# Antibody replacements against an SMI1/KNR4 family protein

The target is an SMI1/KNR4 family protein from Xanthomonadaceae: MNTWQPITVEELNALIAEQLVDCSADQQEFFERFKVAPYLVPIARLGNTETVFIVAEAGDLVLYYEDVEEGFNISGLSPDGAIATPHCEQWELRHALIHLAVA

The starting antibody Fv, with heavy (HC) and light (LC) chains each numbered sequentially: VH: QVQLVQSGAEVKKPGSSVKVSCKASGYNFNDYRIEWVRQAPGQGLEWMGIIFPAIDLIDYNQRFKGRVTITADESTSTAYMELSSLRSEDTAVYYCARVFFFSIPGGDLWGQGTLVTVSS VL: DIVMTQTPLSLSVTPGQPASISCRSSQSVVFSKGYIRLHWYLQKPGQSPQLLIYEVSNRASGVPDRFSGSGSGTDFTLKISRVEAEDVGVYYCMQNLKSRATFGQGTKLEIK

Structure prediction before any mutation:
Amino acid sequence: MNTWQPITVEELNALIAEQLVDCSADQQEFFERFKVAPYLVPIARLGNTETVFIVAEAGDLVLYYEDVEEGFNISGLSPDGAIATPHCEQWELRHALIHLAVA
Amino acid sequence: QVQLVQSGAEVKKPGSSVKVSCKASGYNFNDYRIEWVRQAPGQGLEWMGIIFPAIDLIDYNQRFKGRVTITADESTSTAYMELSSLRSEDTAVYYCARVFFFSIPGGDLWGQGTLVTVSS
Amino acid sequence: DIVMTQTPLSLSVTPGQPASISCRSSQSVVFSKGYIRLHWYLQKPGQSPQLLIYEVSNRASGVPDRFSGSGSGTDFTLKISRVEAEDVGVYYCMQNLKSRATFGQGTKLEIK
């Protein structure tokens, strides 16, 4: 029986390194400027409070990895530091960085 | 070689439409936005709209009120700008551009321009 | 939309003398962490526009060091320390903070 597990920071860093290879030089420089050491914040999932990793911060927005949907997403943070607008995008890093830069 | 090549000059009557093409080569078309900018004779630059194929982003200058339609064909790496209900004041040079977007000046790239003349 | 206002709209300069062009945005063009989406373009006679300065103060490749940019928030300045004949053209500031870019009206630089 396979039981889903939250992504570890080690797995997330490996995923980011893998996906950066597919980013353009401009996207890589943007990520280097705005990346943060991954940290956990609360997210609402179907009536429960769970956690996701923030991996970049730009303006009032954060880039987080939605490990259930297996994609990068963008949100503001609520006043208490939680993901304000949970989404279920399955963006790869390069697409998410483009969205973050235009948001 | 990295370039944007636009379709040739056009002469149009008022009330008709024009569709300008912009073919990209030498880079990954989907990973960069294409912007459309026009310049009437003796006037400044006027931003018309954007298409960013990788994220399905299309946006327009509201001054044109739905007269402009921007599309892209990823298989041919070509962007298109169509302006309908043409008026004499739409006489201008129309540029497509891959304008600087991220923190590195990664390749501002401008087409050669397409002169569209609207006259009776 | 963010309105970009340039002053002056026309500038006539003796070769070797400095020039200064101001650009004001109607709203902040700051993205984050000092990343400011304000850029300068030069359109030489008969040419397409070319990037001159990006993110307020960074010279694009091949741009001479006599060009400099400065500013913050909503007020920005392009300076040419010593104007040369090849600097003739129209200078535009441009913001692209979000998907909708806007240009200033342009400043025409001429040689006296």

All structures and binding effects described here are computed, not measured.

## What does HC F102R + LC F31Y do to the starting design?

Prediction: Computed binding goes down. Originally, HC F102 rests against target F30, and LC F31 against target F30, F34, A58 and A101. Added charge or polarity may suit this hydrophobic patch poorly, but the mutant cannot be placed reliably, so its contacts are unknown. The starting design remains the parent, the best so far and the basis for the next mutant.

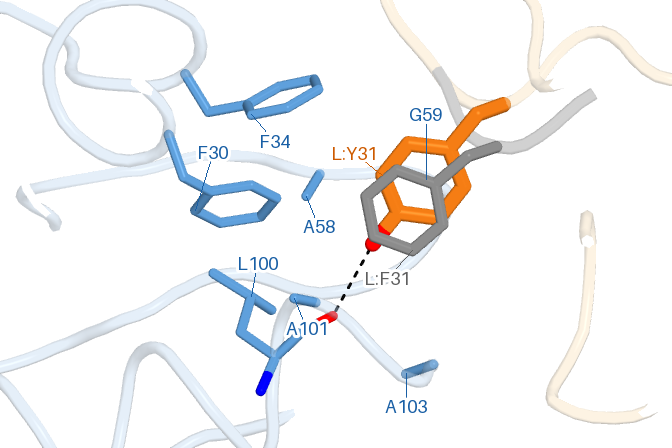
LC F31Y, with the old side chain gray, the new one orange, and target residues including F30, F34 and A58 blue. Each close-up shows one of several predicted models, with close polar atoms joined by dashes; the text follows the consensus of the predictions, so the two can differ.

## How does HC R33F + HC S103T fare?

Prediction: Predicted affinity rises sharply, and this mutant becomes the parent. HC R33 only grazed target V102, whereas phenylalanine lies against both I98 and V102, plausibly a better match for these nonpolar helix residues. HC T103 adds contact with target D26. Elsewhere, LC R37 gains a hydrogen bond to the target A101 backbone, while LC E55 loses its salt bridge to target R33. Neither replacement can be credited alone.

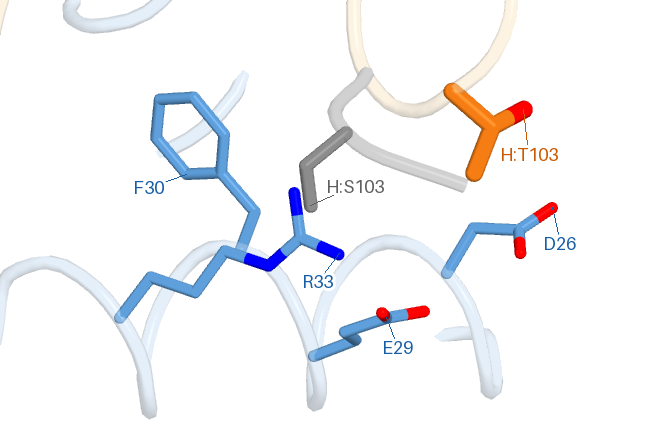
HC S103T beside target D26, E29, F30 and R33.

## What happens with LC F31L + LC S99R?

Prediction: The pair is predicted to be very damaging. It removes the LC F31 ring from the hydrophobic patch and puts a long, charged side chain where LC S99 skimmed target V102. No trustworthy bound structure emerges, leaving the cause uncertain.

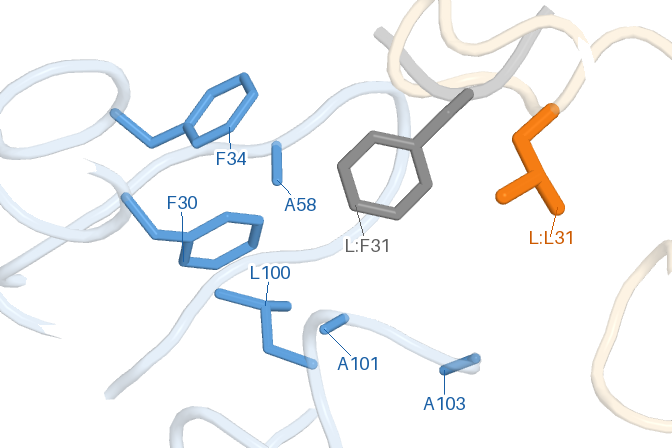
LC F31L near target F30, F34, A58 and A101.

## What is the effect of HC I55Q + LC S32W + LC S99M?

Prediction: This mutant is expected to be a much weaker binder. HC Q55 hydrogen-bonds to target H99 but gives up isoleucine's contacts with H95 and I98. LC W32 lacks serine's hydrogen bond to the target G59 backbone, and neighbouring LC F31 leaves target A58, perhaps through crowding. Closer contact between LC M99 and target V102 apparently cannot compensate.

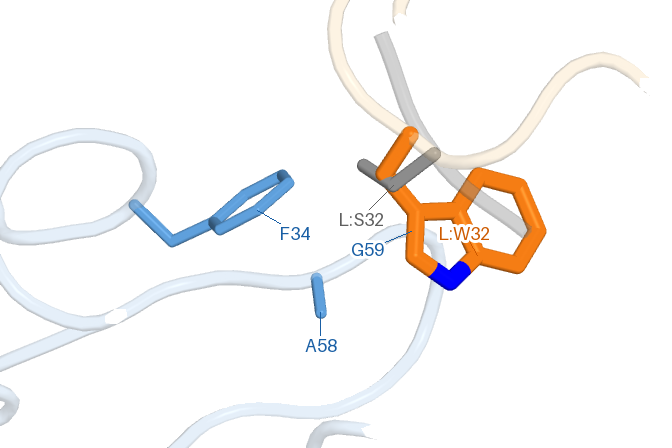
LC S32W with target F34, A58 and G59.

## How does HC A54D + HC F102V compare with the parent?

Prediction: The pair is predicted to be helpful and is carried forward. Where alanine had no lasting contact, HC D54 forms a salt bridge with target R94 and a hydrogen bond to H95. HC V102 surrenders the ring's contacts with target Q27, L97, I98 and A101, but meets E29, F30 and R33 and bonds to D26 through its own backbone. The new charge pairing may outweigh the lost packing, though the effects are not separated.

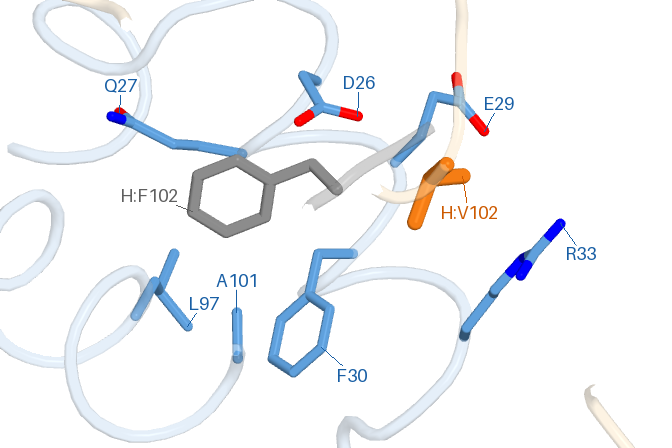
HC F102V among target D26, E29, F30 and R33.

## What follows from HC D54E + HC I55Y + LC R37I?

Prediction: Predicted affinity falls. HC E54 keeps the salt bridge to target R94 but loses H95, while HC Y55 hydrogen-bonds to target R94 and touches H95 and I98. LC I37 cannot reproduce arginine's bond to the target A101 backbone, and HC backbone bonds to target D26 disappear. These polar losses may explain the decline.

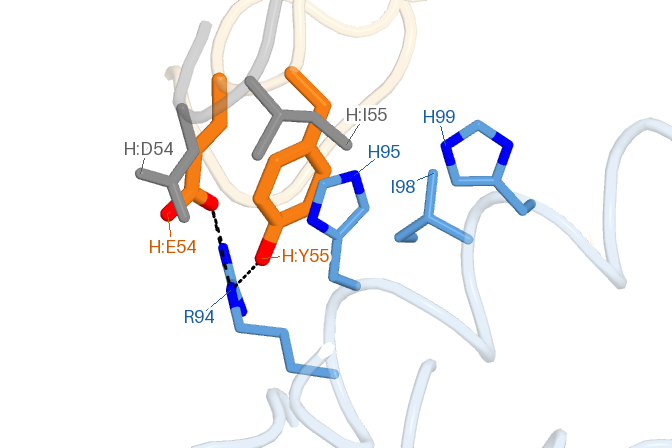
HC I55Y + HC D54E beside target R94, H95, I98 and H99.

## What does HC F100N + HC F101A + HC V102F change?

Prediction: Computed binding goes up, making this the new parent. HC N100 hydrogen-bonds to target D26, which phenylalanine scarcely reached, and HC T103 does likewise. HC A101 largely withdraws from the interface, while the restored HC F102 spans target D26, Q27, F30, I98 and A101. The loop as a whole seems better matched, with polar groups at the aspartate and a ring across the nonpolar surface.

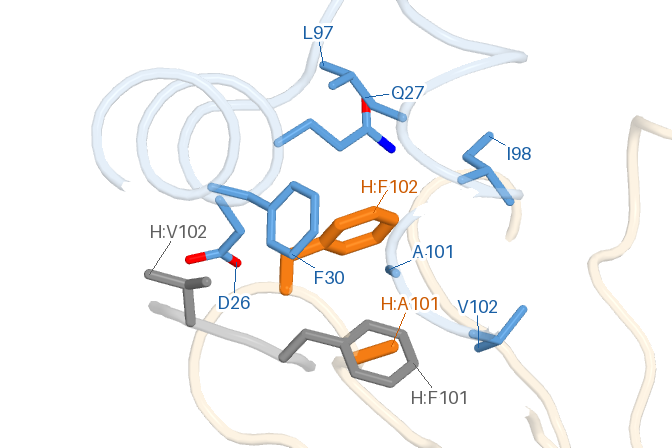
HC V102F + HC F101A with target D26, F30, I98 and A101.

## Where does HC D31H + HC A101V leave binding?

Prediction: The mutant is expected to be a weaker binder. HC H31 touches target S24 as aspartate did, and HC V101 fits more closely against target A101 and V102. HC N30 loses its backbone hydrogen bond to target R94, but otherwise the contacts offer little explanation.

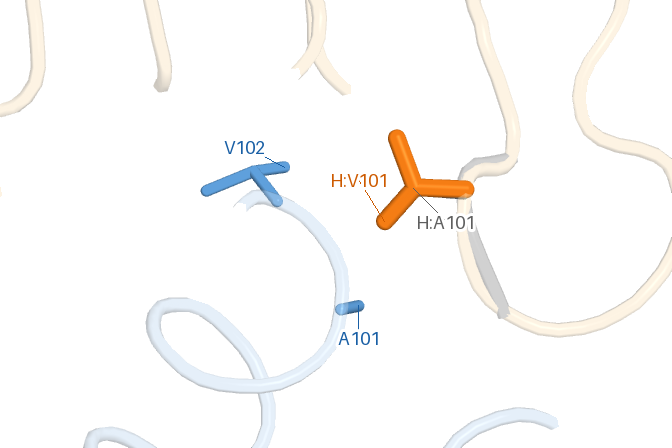
HC A101V next to target A101 and V102.

## How does HC N100I + LC Y35F + LC R37Y perform?

Prediction: It is predicted to be very harmful. HC I100 has no polar group for target D26, and HC T103 also lets go of that residue. LC F35 still lies against target R33 and F34, and LC Y37 preserves the bond to the target A101 backbone. Disruption around target D26 is therefore the likeliest cause, although it is not isolated.

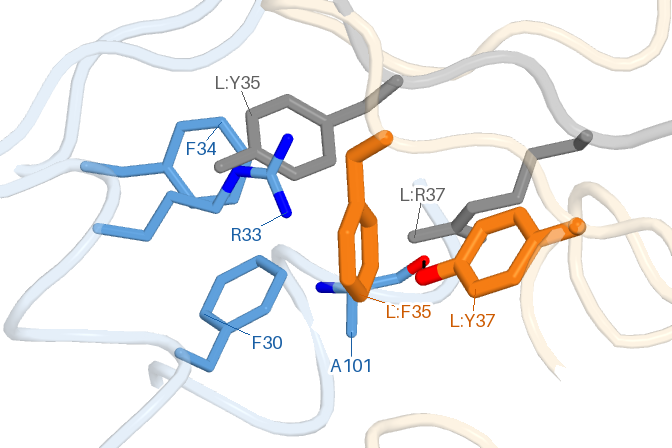
LC Y35F + LC R37Y near target F30, R33, F34 and A101.

## What comes of HC N30D + HC F33M + HC N100H?

Prediction: Predicted affinity falls steeply. HC D30 loses the backbone bond to target R94, HC M33 keeps target V102 but misses I98, and HC H100 fails to hold target D26. Each site gives something up, so all may contribute.

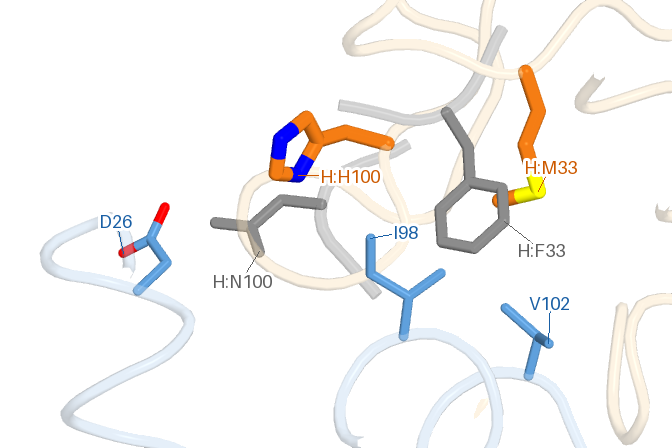
HC F33M + HC N100H with target D26, I98 and V102.

## What about HC F33M + LC F31M?

Prediction: Computed binding goes down substantially. HC M33 again misses target I98. LC M31 retains target F30 and F34 but loses A58, L100 and A101. Methionine is hydrophobic, yet its flexible chain seems to cover these surfaces less well than a broad, rigid ring.

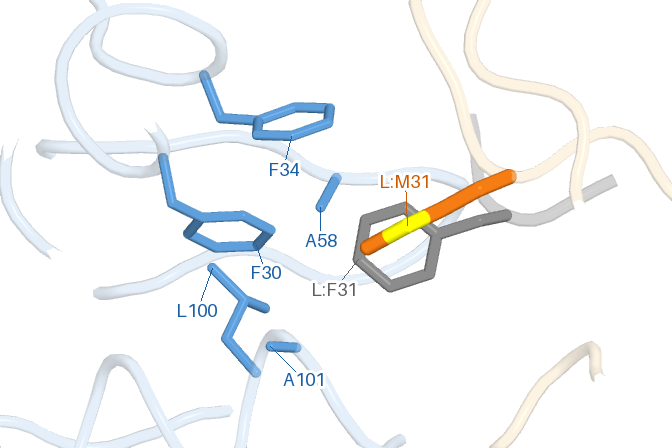
LC F31M among target F30, F34, A58, L100 and A101.

## How does binding respond to HC L57K + HC T103S?

Prediction: The pair is predicted to be highly damaging. HC L57 covers target I98, H99 and V102, whereas lysine merely brushes V102. HC S103 keeps the hydrogen bond to target D26 but, lacking threonine's methyl group, no longer meets E29. Lost packing at both sites is a plausible cause.

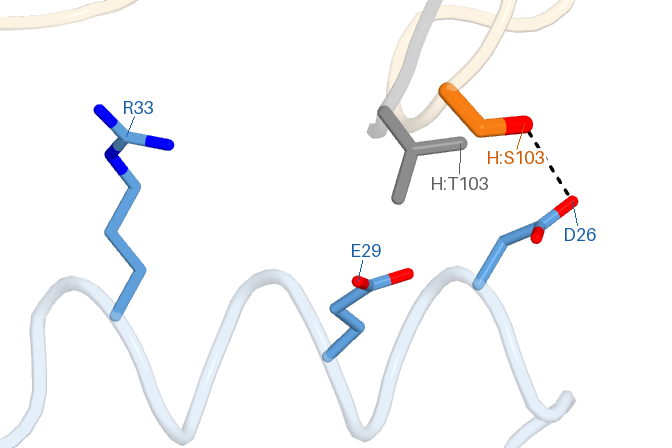
HC T103S beside target D26, E29 and R33.

## What results from HC D54A + HC L57Y + LC F31R?

Prediction: Predicted affinity falls. HC A54 forfeits the salt bridge to target R94, and HC Y57 misses target I98. LC R31 bonds to the target L100 backbone but abandons the ring's hydrophobic contacts, while LC S32 detaches from target F34, A58 and G59. New polar contacts with target R33 apparently do not repay these losses.

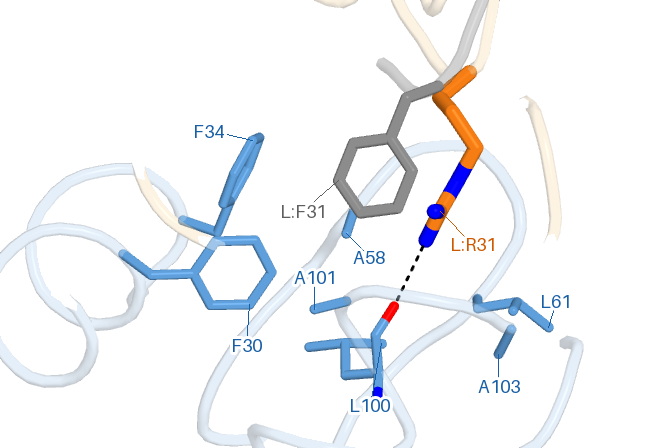
LC F31R near target F30, F34, A58 and L100.

## What does HC Y32M + HC F52W do?

Prediction: The pair is predicted to be harmful. HC M32, like tyrosine, hardly reaches target D26, and HC W52 rests on target I98 just as phenylalanine does. The contacts do not account for the decline.

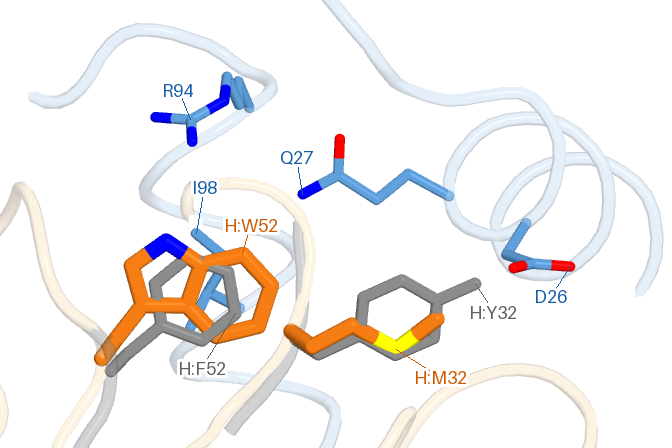
HC F52W + HC Y32M with target D26, Q27, R94 and I98.

## How does HC D31P + HC L57W + HC F102Y turn out?

Prediction: It is expected to be a far weaker binder. HC Y102 keeps the ring's contacts and adds a hydrogen bond to target Q27. However, HC P31 loses target S24, adjacent HC N30 releases target R94, and HC W57 loses target I98 and H99. Proline may distort its loop, and tryptophan may be too bulky for leucine's place.

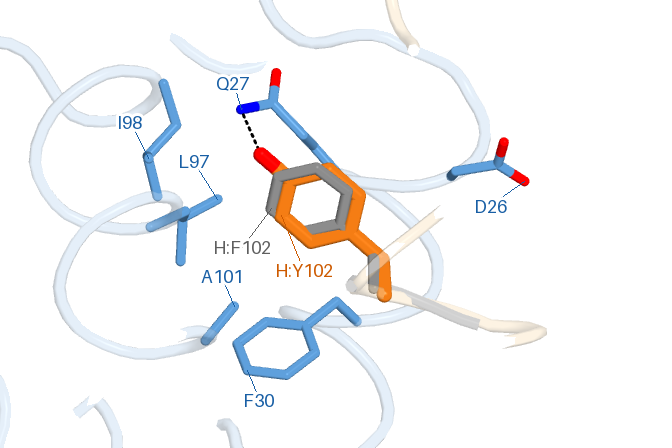
HC F102Y among target D26, Q27, F30 and I98.

## What is the outcome of HC F52Y + HC F102M + LC F31L?

Prediction: Computed binding goes down sharply. HC Y52 stays on target I98, and HC M102 reaches everything the ring did. LC L31 gains a backbone bond to target G59 but loses F30, L100 and A101. That reduced coverage may matter, as may the lost bond between HC T103 and target D26.

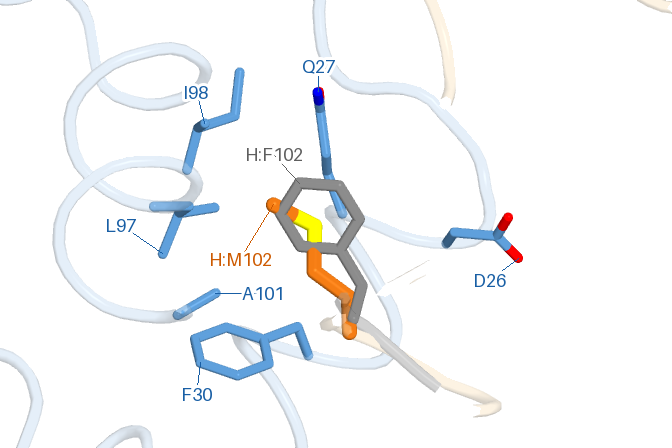
HC F102M beside target Q27, F30, L97 and I98.

## Where does HC I55A + HC F102N + LC S99M stand?

Prediction: The combination is predicted to be severely damaging. HC A55 loses target I98 and nearly all contact with H95. Polar HC N102 retains only target Q27 and F30. LC M99 touches target V102 without serine's backbone hydrogen bond, and LC R37 releases target A101. A new salt bridge from HC D31 to target R94 seems insufficient to offset this.

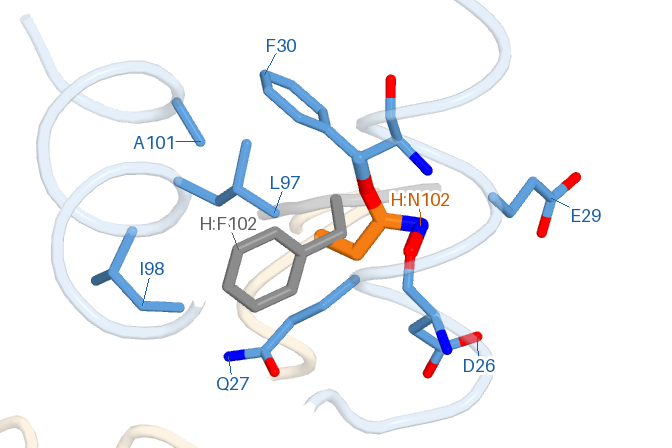
HC F102N near target Q27, F30, I98 and A101.

## How does HC F102L + LC S32G affect binding?

Prediction: Predicted affinity falls a long way. HC L102 keeps much of the ring's packing but loses target A101 and the backbone bond to R33. LC G32 gives up serine's close fit against target F34 and A58 and its bond to G59. Both smaller residues may leave the interface underfilled.

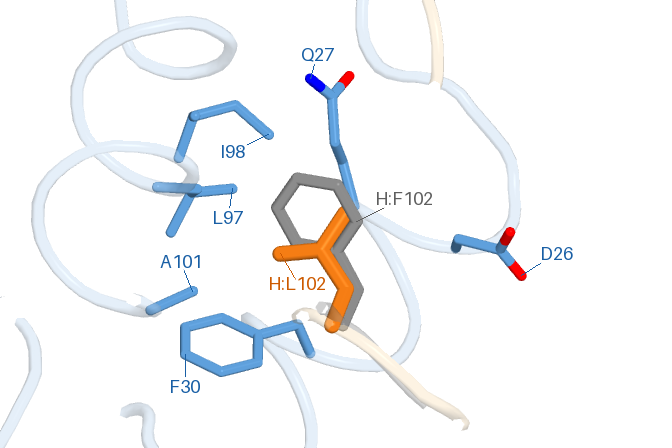
HC F102L with target D26, F30, I98 and A101.

## Which design ranks highest?

The best is the parent produced by HC F100N + HC F101A + HC V102F, expected to be a much stronger binder than the start, with a confidently modelled interface. Because HC 102 returns to phenylalanine, its net replacements, all in HC, are R33F + A54D + F100N + F101A + S103T.

Its sequence: VH: QVQLVQSGAEVKKPGSSVKVSCKASGYNFNDYFIEWVRQAPGQGLEWMGIIFPDIDLIDYNQRFKGRVTITADESTSTAYMELSSLRSEDTAVYYCARVNAFTIPGGDLWGQGTLVTVSS VL: DIVMTQTPLSLSVTPGQPASISCRSSQSVVFSKGYIRLHWYLQKPGQSPQLLIYEVSNRASGVPDRFSGSGSGTDFTLKISRVEAEDVGVYYCMQNLKSRATFGQGTKLEIK

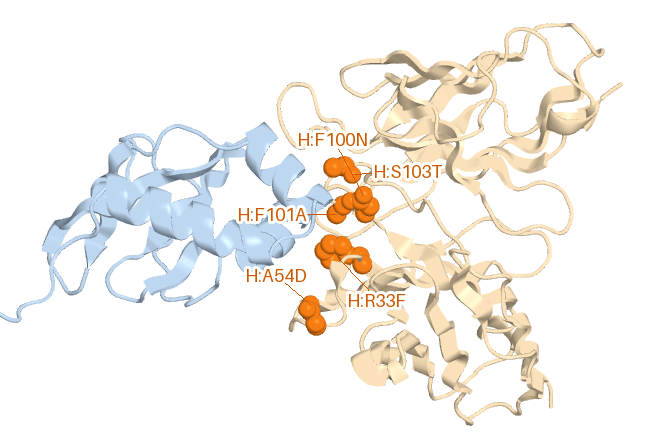
The whole final complex, with the target pale blue, the binder pale orange, and side chains that differ from the start as orange spheres.

## What does this target want from a binder?

The predictions favor a hydrophobic core over target F30, F34, I98, A101 and V102, built from phenylalanines at HC 33, HC 52, HC 102 and LC 31 and flanked by aliphatic HC I55 and HC L57. Every mutant replacing LC F31 fares worse, whereas HC 102 accepts valine in one improved combination.

Around that core, they favor well-placed polar groups: HC N100 and HC T103 for target D26, acidic HC D54 for target R94, and LC S32 and LC R37 for the target backbone at G59 and A101.

They disfavor charged residues on the hydrophobic surface, methionine in place of the rings, extra bulk at HC 52, HC 57 or LC 32, and loss of the hydrogen bonds to target D26. Since every mutant combines replacements, these preferences for individual positions remain inferences.